# Two helices on a bacterial nucleotidyltransferase domain: a residue-by-residue walk

The target is a polymerase beta nucleotidyltransferase domain-containing protein from Bacteria; the family is named for enzymes that transfer nucleotides. The stretch used here may be one domain of a longer protein.

Target sequence: MNSKVRTEFFRILFGINSREYHLREIQRRSGLAIDTVRKEAEKLEKLGLIIKRVDGNRNYFSSNKNHQLYRGIHEIVLKTVGLSHVLKEVLSEAKIEYAFIFGSIAEGSENVESDIDLFVIGNIGLRKLSSMLGNATNTLEREINPYIISRKEFLKKRKEGDHFIQNVLRSSRIMVIGDENDFTELAK

The binder is a 67-residue minibinder made of helices.

Starting binder sequence: SKKQALEGMLQLAKEMLKMAKNPELKRKIRELMKEVERYQKTGDVTEEDLQELLKKIFKIIEMMARQ

Backbone model:
């Protein structure tokens, strides 16, 4: 029970949506009893991991971005139970060889308004991909900006030195579909 | 992506080890690091394994916040 409570709090408060959450939002998203949620919130606040803001009779909680461990916790949540997991589930039946997150979210420089930049290598049309990603937008509470390219066109643009492709290849990425080592070999 | 998760877990564990003041806490962090390194070596890690590692990490983080 305690491990599930901790996991849900870190998943919700340290994930892609680093906004404030009302106590009852945390309850609804976690499925935990309200007293359990309140006790965990108080513990994490006293420990300095989350910040409470009081507005009238409502308590709002957010992750403490100034905490020394914030970035490490955020990164592992995104890579395990958060962003990449949600996208992988949504895209699981598509003909996609590689998919990865790039831009500010992959680099850890995102803010609460940052879009999710998604690079997709595969044989899928924009209309179908956008339809599939619509299911994730509500869960992630962020817009997803896909860039789609076939394997053949990717290799062609890489060989031609396309500026966008080169910039993406130089930047950090979070893999959603496909092996990182295999992609690195493909992109050489 | 499991490889990236393990790399992130190991980096976070290294940061936690620098912050730990308590010998028992240091031991738990080192045990976690060895477990992650074993998965990195074998490459034989499941989603369930990652979830169990994550639970251990979050427990250690809470323990660190109490020291």

Every structure and every outcome here is computed: these are predicted changes in binding, and nobody has measured them.

The site on the target is a greasy patch with a charged rim. Leu69, Gly72, Ile73 and Ile76 form its middle, Phe10 and Leu47 add more nonpolar surface, and Arg6 and Lys43 bring positive charge. The binder covers it with its first and third helices. Leu12, Met16 and Met19 reach in from the first; Leu54, Phe58, Ile61 and Glu62 reach in from the third. Each step below tries mutations on the current lead, which changes only when a step improves on it.

## The first helix's start and the third helix's core

Q: Should Gln4→Ser + Glu15→Asp + Ile61→Met go into the affinity-maturation round?

A: No; the trio is predicted to undermine binding severely, so the starting design stays the current lead. In the lead, the side chain of binder Gln4 hydrogen-bonds to the backbone of the target's Arg173 and Met175, binder Glu15 only grazes Gln68 and Leu69, and binder Ile61 sits against Leu69 and Ile73. With the mutations, the model finds no binding arrangement it trusts. Serine is shorter than glutamine and may not reach those backbone partners, but the three changes are not separated.

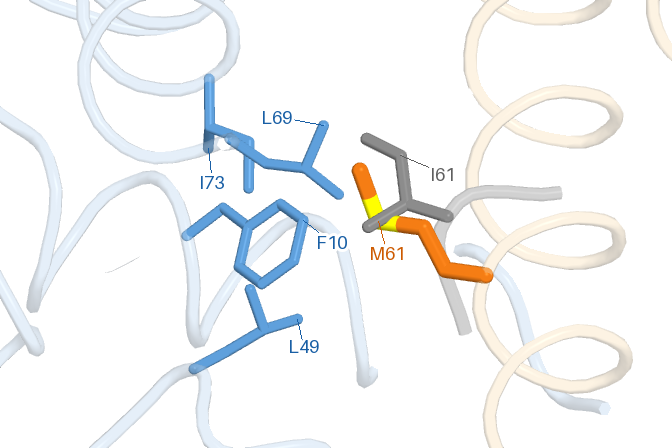
Binder Ile61→Met in close-up, old side chain gray and new one orange, with the target's Phe10, Leu49, Leu69 and Ile73 in blue. Each close-up shows one of several predicted models, with close polar atoms joined by dashes; some don't hold up in repeat predictions, and the text doesn't count them.

Q: Is Phe58→Tyr + Ile61→Met harmful or helpful to the complex with the target?

A: Harmful, by a wide margin in the prediction; the lead is unchanged. Binder Phe58 rests on the target's Arg6, Thr7 and Phe10, one turn before Ile61 on the same helix. Both replacements are mild, keeping an aromatic ring at 58 and a nonpolar chain at 61, yet the predicted complex loses its definition. The contacts don't explain why, and neither mutation can be singled out.

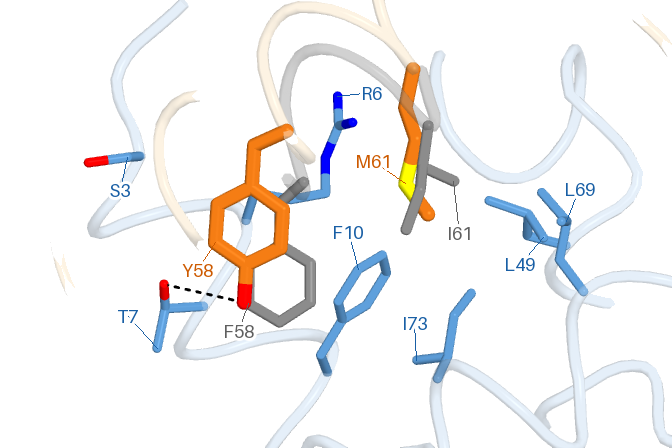
Binder Phe58→Tyr and Ile61→Met beside the target's Arg6, Phe10, Leu69 and Ile73.

Q: What is the expected binding outcome of Gln4→Met + Gln51→Ile + Lys55→Arg relative to the current lead?

A: Likely impaired, and heavily so; nothing is carried forward. Binder Met4 now lies against the target's Lys79, and Gln4's hydrogen bonds to the target backbone are gone. Ile51 still makes only slight contact, near Val81, and Arg55 stays on Ser3 just as Lys55 did. Elsewhere, binder Lys59 leaves Arg6 while Glu62 gains contact with Lys43. A plausible reason is that methionine's nonpolar side chain cannot replace glutamine's hydrogen bonds, though the mutations arrive together.

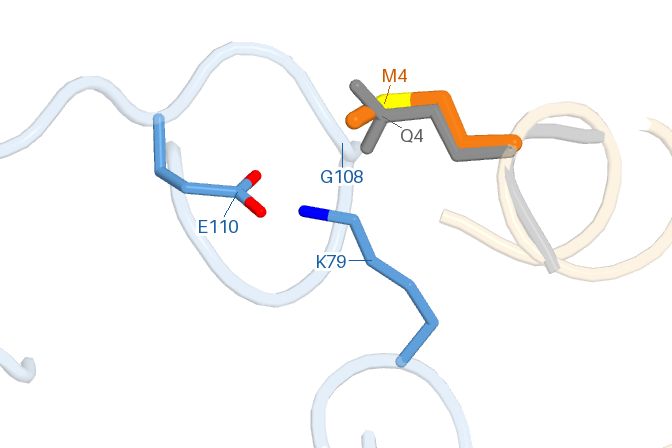
Binder Gln4→Met near the target's Lys79, Gly108 and Glu110, with the old binder laid onto the new pose.

## The third helix along Arg6, Lys43 and Leu47

Q: Is Leu54→His + Glu62→Asp something I'd regret ordering, binding-wise?

A: Probably; binding is predicted to get much worse, and the lead stands. Binder Leu54 covers the target's Ile76 and Thr80. Binder Glu62 forms salt bridges with Arg6 and Lys43, while sitting uncomfortably near the like-charged Glu40. No dependable pose survives the pair. Histidine is more polar than leucine, which may suit Ile76 poorly; aspartate at least keeps the negative charge. The blame remains shared.

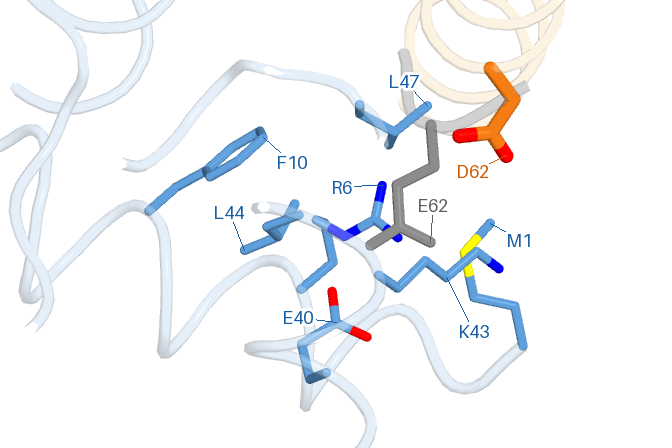
Binder Glu62→Asp among the target's Arg6, Glu40, Lys43 and Leu47.

Q: Should Lys59→Glu + Ala65→Met go into the affinity-maturation round?

A: No; the pair is predicted to weaken binding, though less drastically than a collapse of the complex, and the lead stays put. Binder Lys59 lies along the target's Arg6, and Glu59 loses lasting contact with the target. Binder Ala65 touches Leu47, whereas Met65 spreads over Lys43, Leu44 and Leu47. Gln4 also picks up Lys79. More contact at 65 comes with a poorer prediction, and the contacts alone don't settle why.

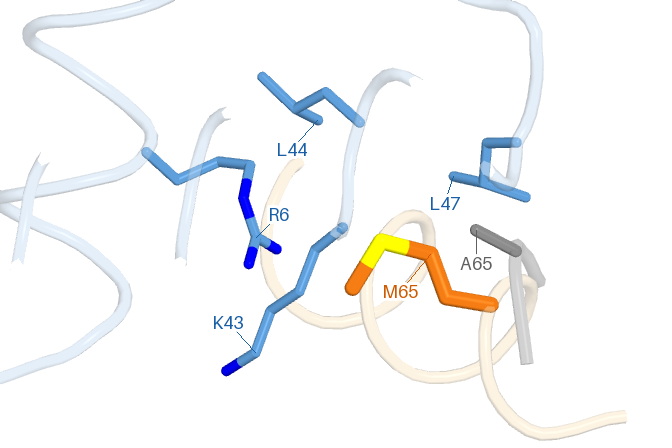
Binder Ala65→Met near the target's Lys43, Leu44 and Leu47, with the old binder laid onto the new pose.

Q: Is Ser1→Thr + Phe58→Ser harmful or helpful to the complex with the target?

A: Harmful, and strongly so in the prediction; neither mutation is kept. Binder Ser1 has only glancing contact with the target's Lys79 and Met175, while Phe58 covers Arg6, Thr7 and Phe10. The variant yields no trustworthy pose. Serine is small and polar, so it probably cannot fill the space of a phenylalanine beside Phe10, but the test doesn't isolate it from the change at position 1.

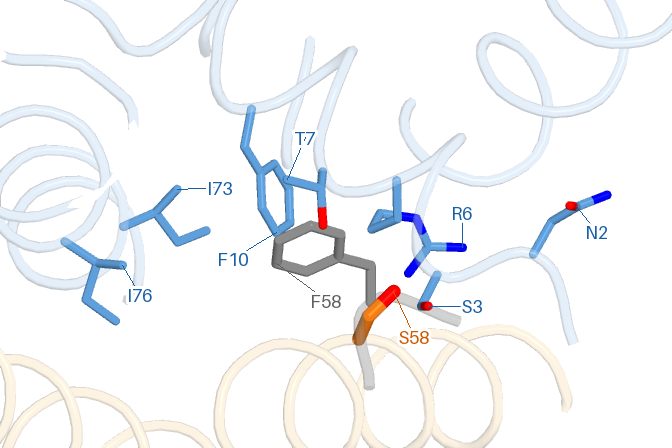
Binder Phe58→Ser facing the target's Arg6, Thr7 and Phe10.

Q: What is the expected binding outcome of Ile61→Trp + Arg66→Glu relative to the current lead?

A: Likely impaired by a large margin, so the lead holds. Binder Ile61 sits on the target's Leu69 and Ile73; binder Arg66 lies near Lys43, positive beside positive. Glutamate would remove that clash on paper, yet the model can't place the variant with confidence. Tryptophan is far bulkier than isoleucine and may simply not fit, an inference that the paired mutation leaves unproven.

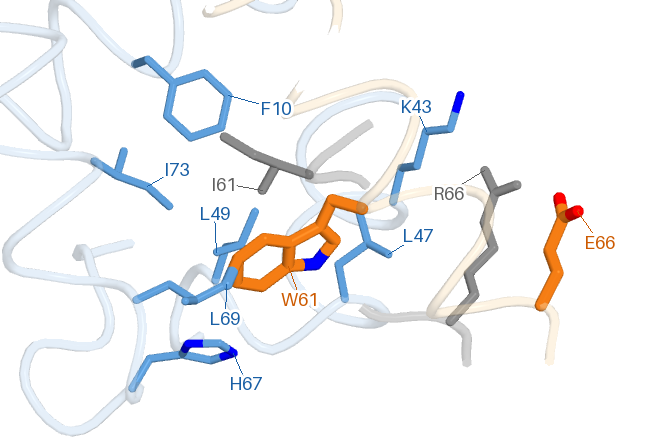
Binder Ile61→Trp and Arg66→Glu near the target's Lys43, Leu47, Leu69 and Ile73.

Q: Is Leu54→Arg + Glu62→Arg something I'd regret ordering, binding-wise?

A: Probably; the predicted loss is large and the lead doesn't move. Leu54 gives the target's Ile76 and Thr80 a nonpolar partner, and Glu62 pairs with Arg6 and Lys43. With arginine at both binder positions, the pose is no longer reliable. Arg62 puts positive charge where the target is already positive, so repulsion is a likely contributor, alongside whatever Arg54 does.

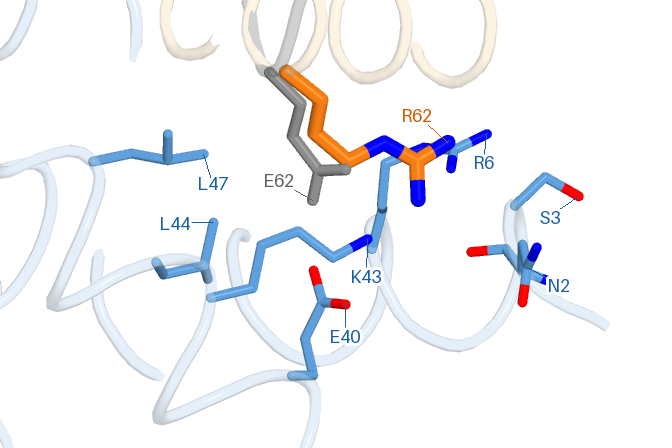
Binder Glu62→Arg beside the target's Arg6, Glu40 and Lys43, with the variant laid onto the earlier design's pose.

## The greasy middle, from Leu12 to Phe58

Q: Should Leu12→Ile + Met19→Ile go into the affinity-maturation round?

A: No; the pair is predicted to undermine binding badly, and the lead remains. Binder Leu12 spans the target's Leu69, Gly72, Ile73 and Ile76, while Met19 covers Gln68 and Leu69. Both replacements are nonpolar too, so lost greasiness is no explanation for the missing pose. The contacts leave the cause open.

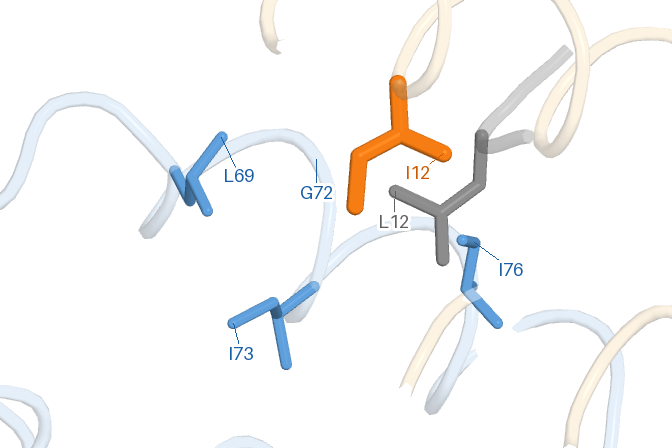
Binder Leu12→Ile against the target's Leu69, Gly72, Ile73 and Ile76.

Q: Is Ala5→Val + Phe58→Val + Ala65→Val harmful or helpful to the complex with the target?

A: Harmful, with a large predicted loss; none of the three is adopted. Binder Ala5 just grazes the target's Lys79 and Thr80, Phe58 covers Arg6, Thr7 and Phe10, and Ala65 touches Leu47. The variant has no credible pose. Valine is smaller than phenylalanine and lacks its ring, which may leave Phe10 poorly covered, but all three changes share the result.

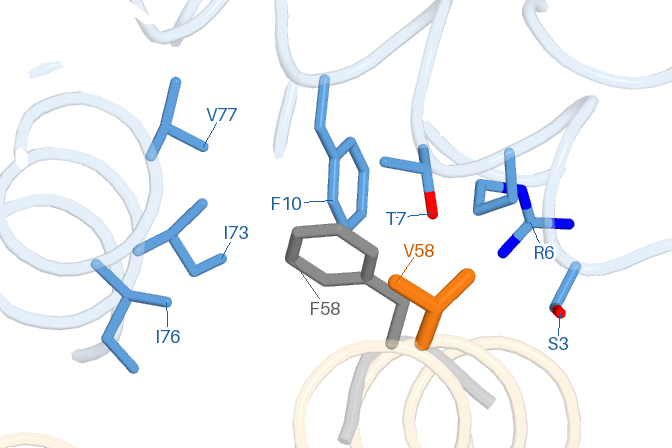
Binder Phe58→Val near the target's Arg6, Thr7 and Phe10.

Q: What is the expected binding outcome of Gln4→Asn + Leu54→Ala + Phe58→Tyr relative to the current lead?

A: Likely much impaired; the lead is still the starting design. Binder Gln4 supplies side-chain hydrogen bonds to the target's backbone at Arg173 and Met175, Leu54 covers Ile76 and Thr80, and Phe58 lies on Phe10. The trio leaves no pose to rely on. Alanine offers much less bulk than leucine over Ile76, one possible reason among three entangled mutations.

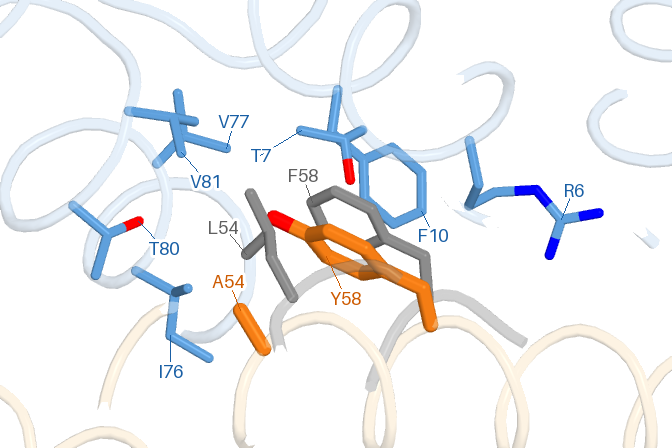
Binder Phe58→Tyr and Leu54→Ala near the target's Phe10, Ile76 and Thr80.

## The first helix along Glu75, Ile76 and Lys79

Q: Is Ala5→Val + Gly8→Ala something I'd regret ordering, binding-wise?

A: No, it is predicted to improve binding, and both mutations are carried into the new current lead. Binder Ala5 and Gly8 barely meet the target beforehand. Val5 now sits firmly against Lys79 and Thr80, and Ala8 against Glu75. Further along, Met19 gains His67, Ile61 gains Phe10, and the backbone of Ala65 hydrogen-bonds to Lys46. The small added nonpolar bulk probably helps fill this edge, though the two changes aren't tested apart.

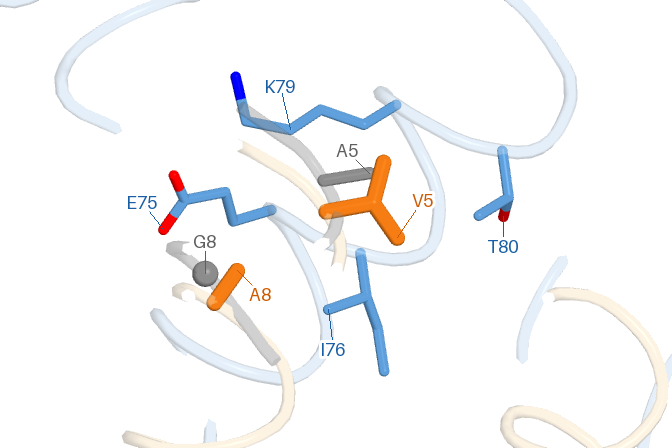
Binder Ala5→Val and Gly8→Ala along the target's Glu75, Ile76, Lys79 and Thr80.

## Phe10, the Arg6 rim and the Leu12 contact

Q: Should Ile61→Met + Glu62→Asp + Ala65→Gly go into the affinity-maturation round?

A: Yes; the trio is predicted to boost binding, and all three join the current lead. Binder Met61 keeps Ile61's place on the target's Phe10 and Ile73. Asp62 keeps the salt bridge with Arg6 but gives up the one with Lys43, and Gly65 loses the backbone hydrogen bond to Lys46 and most of its touch on Leu47. Ala8 gains Ile76, and Phe58 trades Thr7 for Ser3. Like charges also separate: 62 from Glu40, and Arg66 from Lys43. That relief may outweigh the lost contacts, but no single mutation earns the credit.

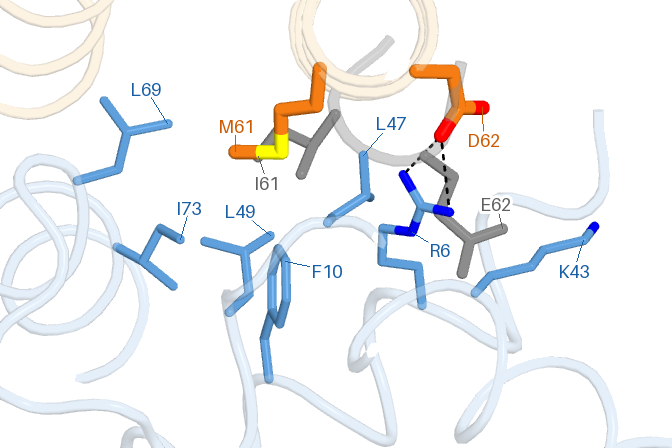
Binder Ile61→Met and Glu62→Asp beside the target's Arg6, Phe10, Lys43 and Ile73.

Q: Is Leu12→Ala + Asp62→Glu harmful or helpful to the complex with the target?

A: Harmful, with a large predicted drop; the lead keeps Leu12 and Asp62. Binder Leu12 covers the target's Leu69, Gly72, Ile73 and Ile76, and Asp62 bridges to Arg6. The model loses its confident placement. Alanine removes much of leucine's bulk from the middle of the patch, a likely factor. Glu62 is present in earlier leads, but with different neighbors, so it isn't cleared.

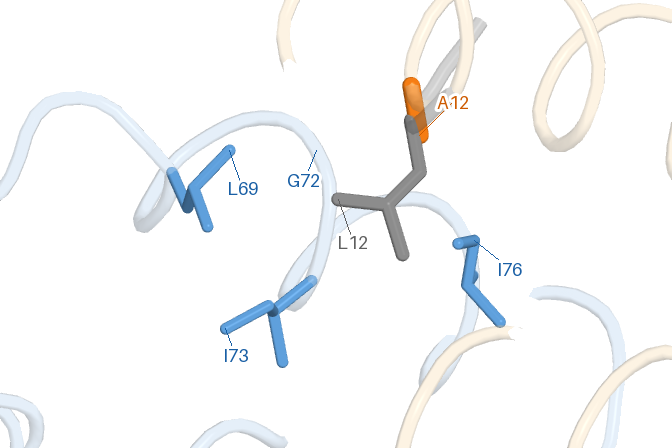
Binder Leu12→Ala over the target's Leu69, Gly72, Ile73 and Ile76.

Q: What is the expected binding outcome of Gln4→Ser + Ala13→Leu + Phe58→Tyr relative to the current lead?

A: Likely comparable, so the lead stays as it is. Binder Ser4 touches the target's Lys79 as Gln4 does in this lead, and position 13 has no steady target contact either way. Tyr58 stays on Ser3, Arg6 and Phe10, adding Thr7 through packing and a hydrogen bond, while Phe58's backbone hydrogen bond to Arg6 is no longer seen. Keeping the aromatic ring probably preserves most of what matters at 58.

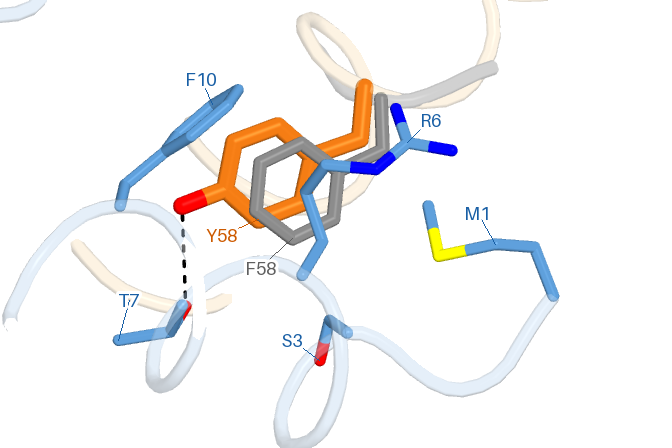
Binder Phe58→Tyr near the target's Ser3, Arg6, Thr7 and Phe10.

## What this target wants from a binder

The overall best design is the starting binder with Ala5→Val, Gly8→Ala, Ile61→Met, Glu62→Asp and Ala65→Gly. It is predicted to be far better than the start, with a confident modelled interface.

Final binder sequence: SKKQVLEAMLQLAKEMLKMAKNPELKRKIRELMKEVERYQKTGDVTEEDLQELLKKIFKIMDMMGRQ

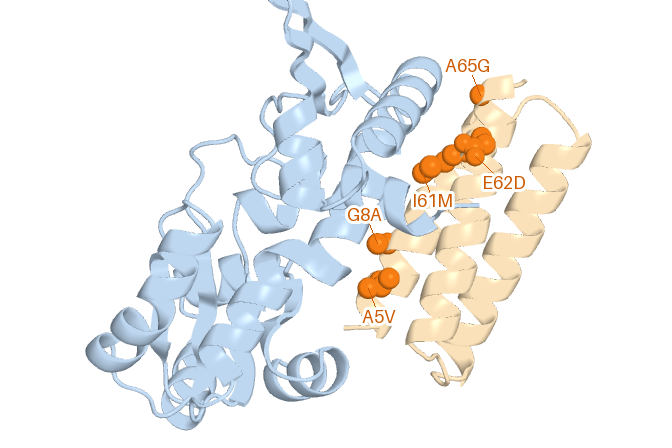
The whole final complex, target pale blue and binder pale orange, with the side chains that differ from the start as orange spheres.

The predictions favor nonpolar bulk over the target's Leu69, Ile73 and Ile76. Leucine at binder position 12 looks like the anchor: both isoleucine and alanine appear only in failing combinations. Leu54 shows the same pattern with histidine, arginine and alanine.

Position 58 favors an aromatic side chain against Phe10. Serine and valine appear only in steps that fail badly, while tyrosine fails in two combinations yet holds level in the last one. Position 61 favors a nonpolar chain of moderate size; methionine works in the final setting but not in two earlier ones, and tryptophan is best avoided.

Position 62 favors a negative charge facing Arg6, and arginine there is a poor bet. At the start of the first helix, small nonpolar residues at 5 and 8 fit well together, although Val5 also appears in a failing trio. Position 65 seems to favor staying small, since methionine and valine there accompany losses.

The broader lesson is about context: the same mutation can sit in a failing step and later in a successful one. Because most mutations here travel in groups, testing them singly is the natural way to firm up these predictions.